Nanobody designs against the InsJ-like helix-turn-helix protein of IS150

The target is the insertion element IS150 protein InsJ-like helix-turn-helix domain-containing protein.

Target sequence: MPQARLPFFPEEIELINTYIGVQKKNGIIYYFNGMMPVFQHPEEDFSSFRLFTSQLVVNGNVKQVDIVRAFDVSPVSVKRWVKKYREKGAWAFFY

Starting nanobody, numbered sequentially along the chain: QVQLQESGGGLVQPGGSLRLSCTASESILSIKNMGWYRQISGKERELVARIFSKFSIADYSDSVKGRFTITRDNTKNTVYLQMNSLKRGDTAVYYCNANATVDGEVESIWGQGTQVTVSS

Co-folded model of the target and the binder:
């Protein structure tokens, strides 16, 4: 049997990469692995945004450039967020 | 070409509040990001806060986190910096900055700066 198939995504999703997608709907940012919702946070919850996207990078699910492209944020910001996460874990963004 | 006009600086006592405004000559939705840097006398400019247009993601320096809030008003081409619980160490010239695509390249555009002085 095939080991893997290309994932299907909800309509109007923006791809972070081939496997991880994102959409904003009704003030909430939703993250998907294919059709599977894997995380969400309110749009204004920047701590959760930085935590989850840094986890995706550190865990090897996405590259920093994928975050830069998908969210149109600066490479310097992403690099700094990832560095903080590597050093302090979840505590980097909530204190 | 995008031009930026800051306002809202001034003199305030410690613990006080100010609201900075920065108005762009173009729609801020077409600009990639906008924010503020500050220059404390004798130091290099440092990031204070920035808002990225696509998902309205905000980034704050650690020194202002929890005290300052960046927001935007799409109807007025304006971003705001609400500065609460001001400390003497917040005294600086605050510069609005925007990064916009001009002729296929990203350009960094700066305002003239506005003085914020926190003193008793």
């Amino acid at each position: 049997m095939p080991q893997a198939r290309l994932p299907f995504f909800p309509e109007e999703i923006e791809l972070i990469n081939t496997y991880i997608g994102v959409q904003k709907k009704n003030g909430i940012i939703y993250y998907f692995n294919g059709m599977m919702p894997v995380f969400q946070h309110p749009e204004e919850d920047f701590s959760s945004f930085r935590l989850f996207t840094s986890q995706l990078v550190v865990n090897g699910n996405v590259k920093q450039v994928d975050i830069v492209r998908a969210f149109d944020v600066s490479p310097v910001s992403v690099k700094r967020w990832v560095k903080k996460y590597r050093e302090k874990g979840a505590w980097a963004f909530f204190y | 070409q995008v031009q930026l006009q800051e306002s809202g600086g001034g003199l305030v006592q410690p613990g006080g509040s100010l609201r900075l405004s920065c108005t762009a000559s173009e729609s801020i939705l077409s600009i990639k990001n906008m924010g503020w840097y500050r220059q404390i006398s004798g130091k290099e400019r440092e990031l204070v806060a920035r808002i990225f247009s696509k998902f309205s993601i905000a980034d704050y320096s650690d020194s202002v986190k929890g005290r300052f809030t960046i927001t935007r008003d799409n109807t007025k081409n304006t971003v705001y910096l609400q500065m609460n619980s001001l400390k003497r160490g917040d005294t600086a010239v605050y510069y609005c900055n925007a990064n916009a695509t001009v002729d296929g390249e990203v350009e960094s555009i700066w305002g003239q700066g506005t003085q914020v002085t926190v003193s008793s």

All structures and binding effects described here are computed predictions, not laboratory measurements.

F55→W on the binder leaves predicted binding about level with the starting design, the first reference. In CDR2, F55 rests against the target's K24, I29 and F71. Tryptophan keeps these, reaches V22 and Q23, and hydrogen-bonds to the backbone of A70. The site seems to accept a larger aromatic ring without rewarding it, and the reference stands.

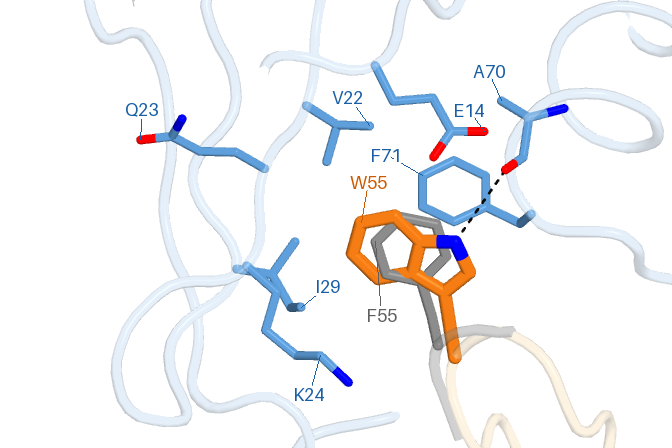
F55→W near target V22, K24, I29, A70 and F71, with the old side chain gray, the new one orange and target residues blue. The close-ups each come from a single predicted structure, whose polar contacts are dashed; the description keeps to bonds found in a majority of the models.

The short version for A58→Q + D59→E in CDR2: likely no change in binding. Q58 still touches target F46 and adds a backbone hydrogen bond to R50. E59 retains aspartate's bonds to target S77 and R80 but loses those to R50 and W81. Gains and losses may cancel, and neither mutation is kept.

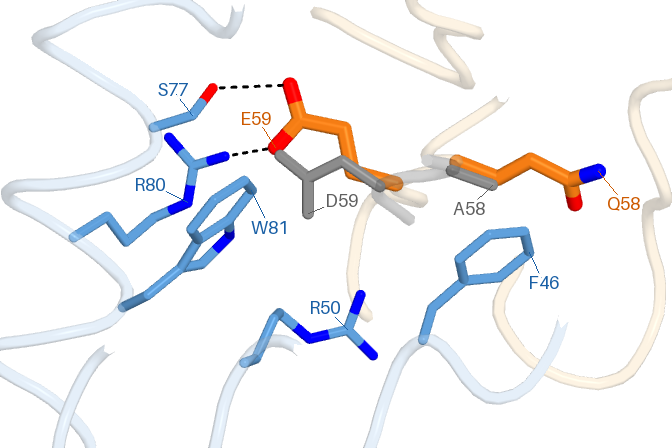
A58→Q + D59→E with target F46, R50, S77, R80 and W81.

Following F52→V + F55→D, the modelled complex is far less stable, and the binder has no reliable placement. In the reference, CDR2's F52 lies against target V73 and S74, and F55 against I29 and F71. Shrinking one ring and replacing the other with a charge probably strips away nonpolar contact, though the two effects cannot be separated.

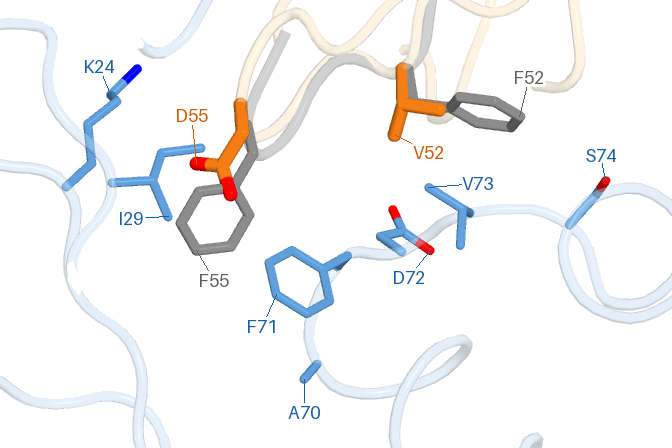
F52→V + F55→D laid onto the earlier pose, with target I29, F71, V73 and S74.

Next is the binder carrying F52→Y + I57→F, which is predicted to underperform the reference by a wide margin. I57, also in CDR2, normally sits against target F49 and V73. Both replacements add bulk near V73, so crowding is plausible, but the model offers no dependable arrangement to confirm it.

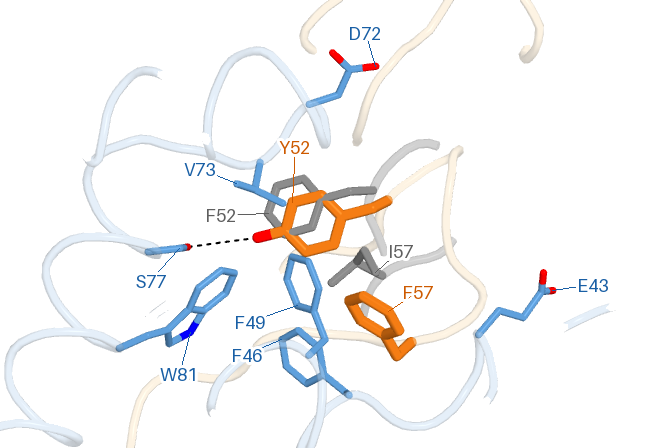
F52→Y + I57→F with target F46, F49 and V73.

If F55→Y + D59→K is tested, it is expected to come out far behind the reference. The binder's D59 forms salt bridges with target R50 and R80, and lysine would bring a positive charge to both arginines. That is a likely reason the docking becomes uncertain, although the new hydroxyl at 55 may contribute.

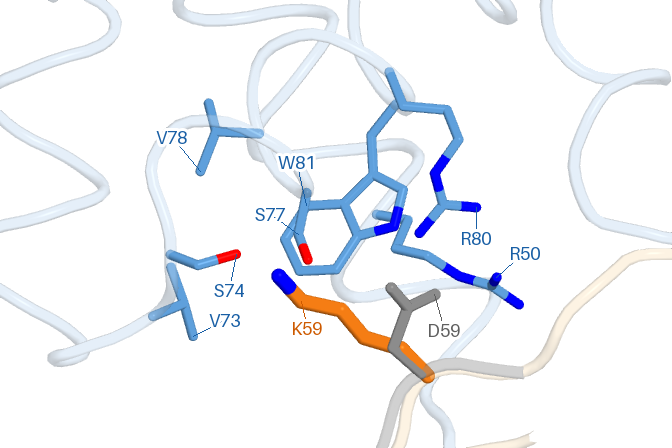
D59→K laid onto the earlier pose, with target R50, S77, R80 and W81.

I57→K sharply weakens predicted binding, leaving no well-defined complex. This mutation comes alone, so the loss belongs to position 57. Isoleucine meets the target's hydrophobic F49 and V73, where a charged amine would probably give up water with little in return. The starting design remains the reference.

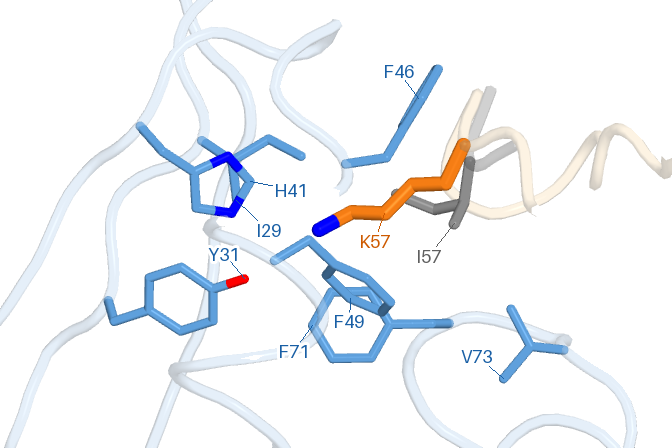
I57→K laid onto the earlier pose, with target F46, F49, F71 and V73.

S56→G + D103→R on the binder sends predicted binding up against the reference. In CDR2, S56 hydrogen-bonds to target E43, whereas glycine only grazes F46. Its neighbor I57 trades target V73 for F46, and framework Y60 leaves F46. Position 103 in CDR3 has no lasting target contact before or after. Glycine may let the loop settle better, or the charge reversal may act at a distance; the contacts do not decide it. Both mutations enter the new reference.

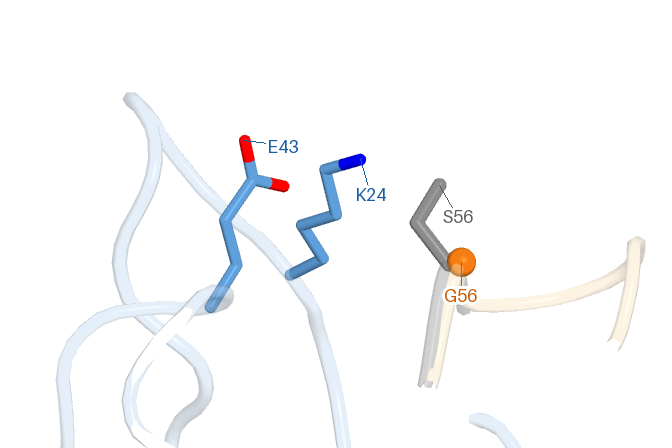
S56→G with target K24 and E43.

The short version for G56→S + D59→N: likely much worse binding, with no settled position on the target. Asparagine is about the size of aspartate but cannot form its salt bridge with target R80. Serine at 56 was compatible with docking in the starting design, which points toward D59→N, although restoring serine may also undo the previous gain.

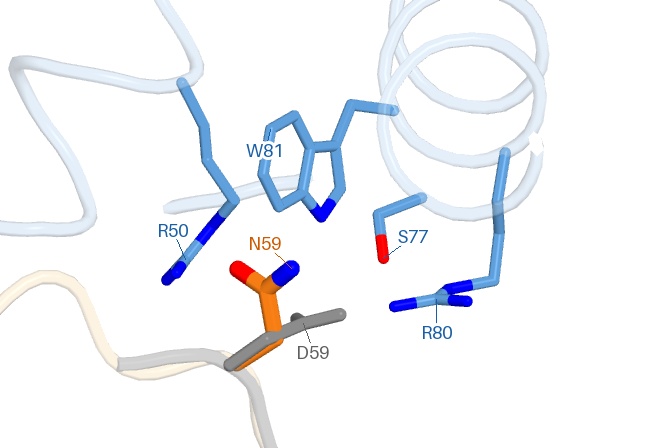
D59→N laid onto the earlier pose, with target R50, S77, R80 and W81.

Following F55→H, the complex is predicted to be much less stable, and its geometry is uncertain. The reference's F55 contacts target I29 and F71. Histidine is aromatic but smaller and more polar. Since tryptophan was tolerated earlier, the site appears to need a broad hydrophobic face.

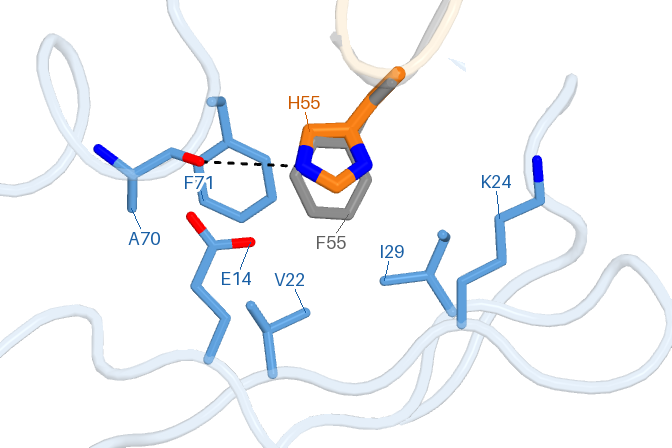
F55→H with target V22, K24, I29 and F71.

The binder carrying K32→Y + I57→F falls far short of the reference in predicted binding and cannot be placed reliably. Tyrosine removes the salt bridge between CDR1's K32 and target D72. Phenylalanine puts a rigid ring where I57 meets target F46 and F49. Both designs containing I57→F have fared badly, but each had a second mutation.

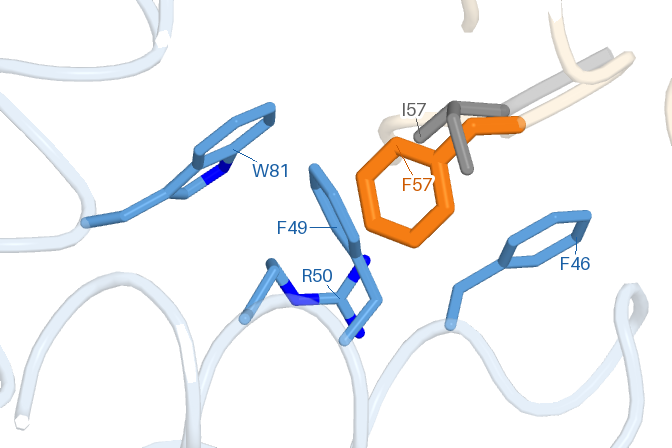
I57→F laid onto the earlier pose, with target F46, F49, R50 and W81.

If F52→H is tested, the prediction puts it far behind the reference. F52 covers target V73 and S74, and changing it alone is enough to lose a convincing complex. Histidine's smaller, polar ring is presumably a poor partner for the valine, which suggests that aromaticity is not sufficient here either.

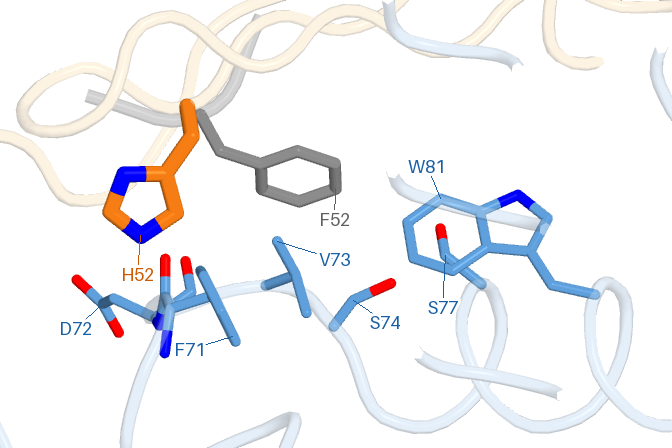
F52→H laid onto the earlier pose, with target D72, V73 and S74.

I57→L + N99→V improves predicted binding. Leucine keeps isoleucine's contacts with target F46 and F49 and adds I29 and F71, while position 99 in CDR3 makes no steady contact as either residue. The binder also shifts: F52 leaves target S74 for F46, F55 reaches E14, K32 lies closer against D72, K54 loses its hydrogen bond to the A70 backbone, and A58 leaves F46. Leucine's different branching may fit this hydrophobic cluster better, but an indirect effect of V99 cannot be excluded. This design becomes the reference.

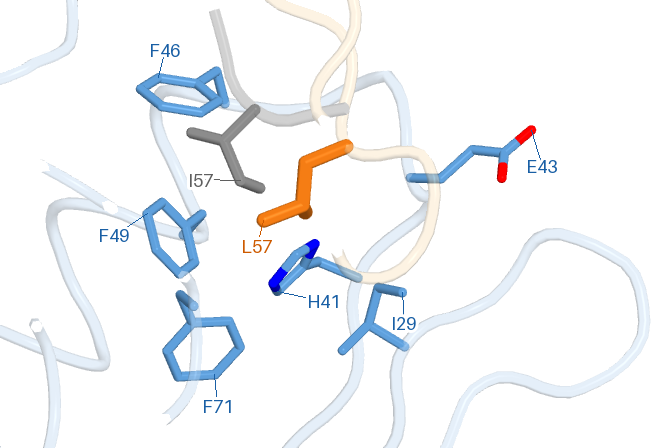
I57→L with target I29, F46, F49 and F71.

L57→Y on the binder brings predicted binding far below the new reference, with no trustworthy docking. Leucine sits among target I29, F46, F49 and F71. Tyrosine is probably too large and rigid for that space, a reading consistent with both designs containing phenylalanine at 57.

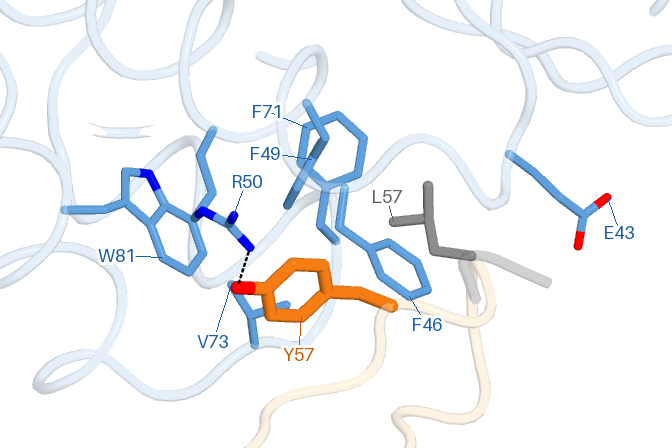
L57→Y with target F46, F49, F71 and V73.

The short version for F55→L + D59→N: likely far worse binding, and an unresolved complex. In the shifted reference, F55 touches target E14, V22 and F71, and its backbone hydrogen-bonds to K24. Leucine stays hydrophobic but offers less surface. D59 now only rests against target F46, so a lost arginine salt bridge cannot explain this result. Either mutation could be responsible.

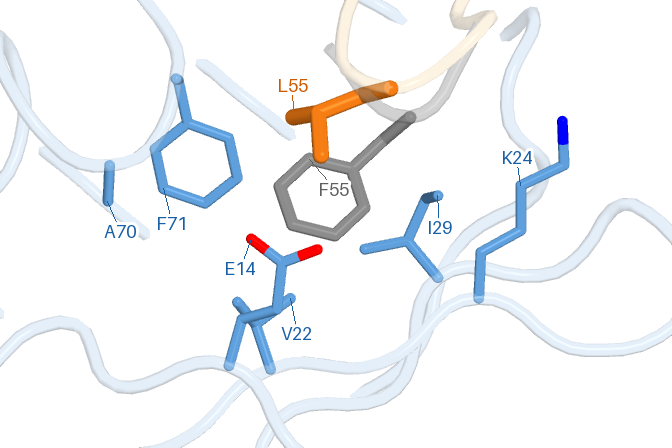
F55→L laid onto the earlier pose, with target E14, V22, K24 and F71.

Following S30→G, the modelled complex is about as stable as the reference. This CDR1 position has no consistent target contact as serine or glycine, so removing the side chain seems to cost and offer little. The reference keeps S30.

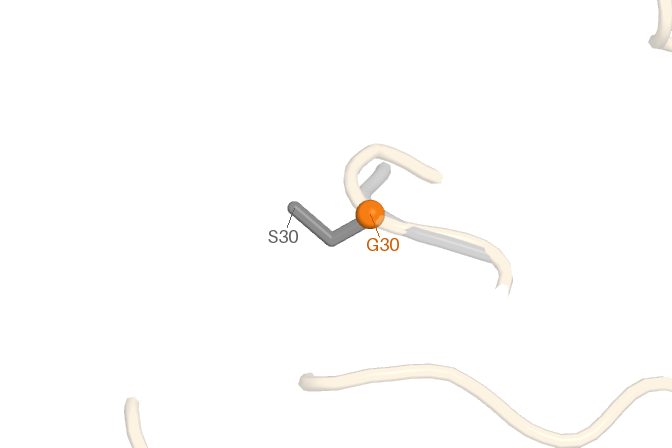
S30→G, with no target residue close enough to be drawn.

With K32→R + F55→L, the binder is predicted to bind far less well than the reference, and its placement is unclear. Arginine preserves the charge that K32 presents to target D72, though with a bulkier tip. Leucine again removes the ring beside target V22 and F71. Its recurrence makes F55→L the stronger suspect, without clearing K32→R.

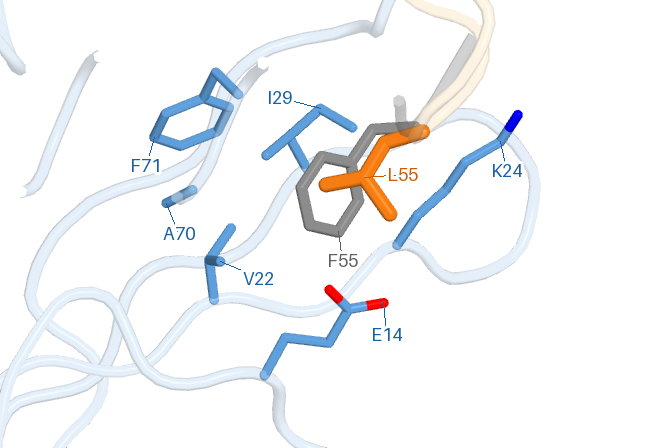
F55→L laid onto the earlier pose, with target V22, K24, I29 and F71.

If K32→H + F55→Q is tested, it should come out far behind the reference, as the model finds no credible complex. Histidine is shorter than lysine and mostly neutral, so the salt bridge to target D72 would probably go. Glutamine puts a polar amide against target V22 and F71. Both are plausible losses, and neither is isolated.

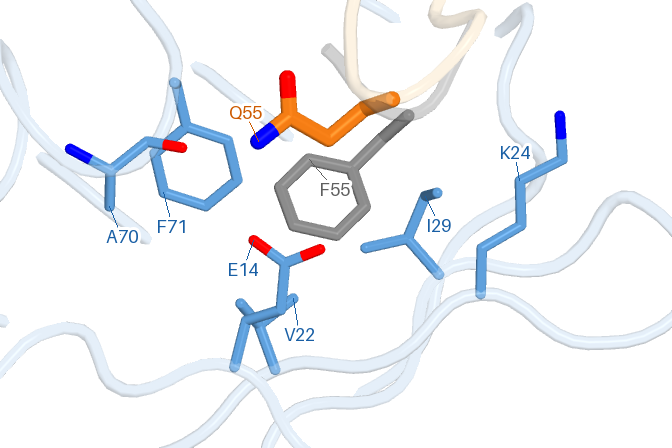
F55→Q laid onto the earlier pose, with target E14, V22, K24 and F71.

A58→K strengthens predicted binding. In the reference, A58 forms a backbone-to-backbone hydrogen bond with target E43 and touches E44. Lysine preserves both, lies along E43 and adds a salt bridge to it. A positive side chain beside this acidic target loop is the likely source of the gain, and the mutation is kept.

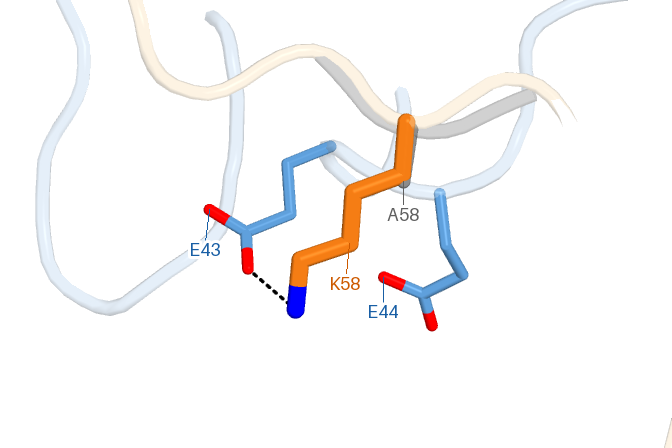
A58→K with target E43 and E44.

This last design is the best overall. It carries S56→G + I57→L + A58→K + N99→V + D103→R, has a confidently modelled interface, and is predicted to bind far better than the starting nanobody.

Final sequence: QVQLQESGGGLVQPGGSLRLSCTASESILSIKNMGWYRQISGKERELVARIFSKFGLKDYSDSVKGRFTITRDNTKNTVYLQMNSLKRGDTAVYYCNAVATVRGEVESIWGQGTQVTVSS

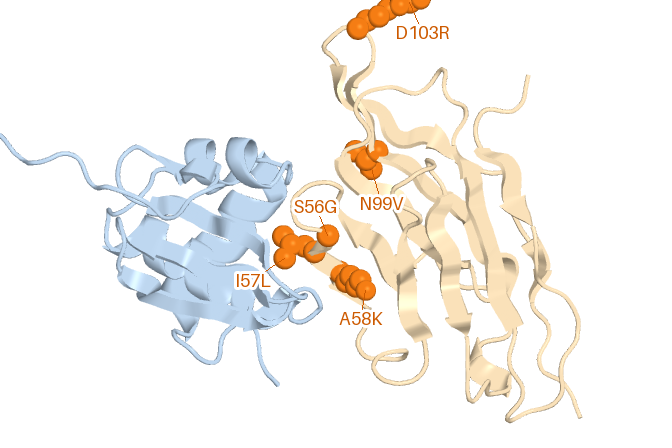
The final complex, with the target pale blue, the binder pale orange and side chains that differ from the start as orange spheres.

The predictions favor a binder that covers the target's hydrophobic surface with CDR2. They favor phenylalanine at 52 against target F46 and V73, and a large hydrophobic ring at 55 against V22 and F71, where tryptophan matched phenylalanine in the starting design. Position 57 suits a branched aliphatic side chain against target I29, F49 and F71, with leucine in the best design.

Around that core, the modelled interface pairs positive side chains with target acids: K32 with D72, K54 with E14, and K58 with E43. Only K58 has its benefit isolated, and K54 was never varied. Binder Y60 touches target E44. An acid at 59 is the cautious choice, since glutamate was tolerated and every design with lysine or asparagine there did badly, albeit alongside other mutations. G56, V99 and R103 arrived in favorable pairs, so their individual value is unknown.

The clearest things to avoid are histidine at 52 or 55 and lysine or tyrosine at 57, each strongly disfavored on its own. Replacing K32, using other substitutes at 52, placing phenylalanine at 57, or putting leucine, tyrosine, glutamine or aspartate at 55 also looks risky, on the weaker evidence of paired mutations.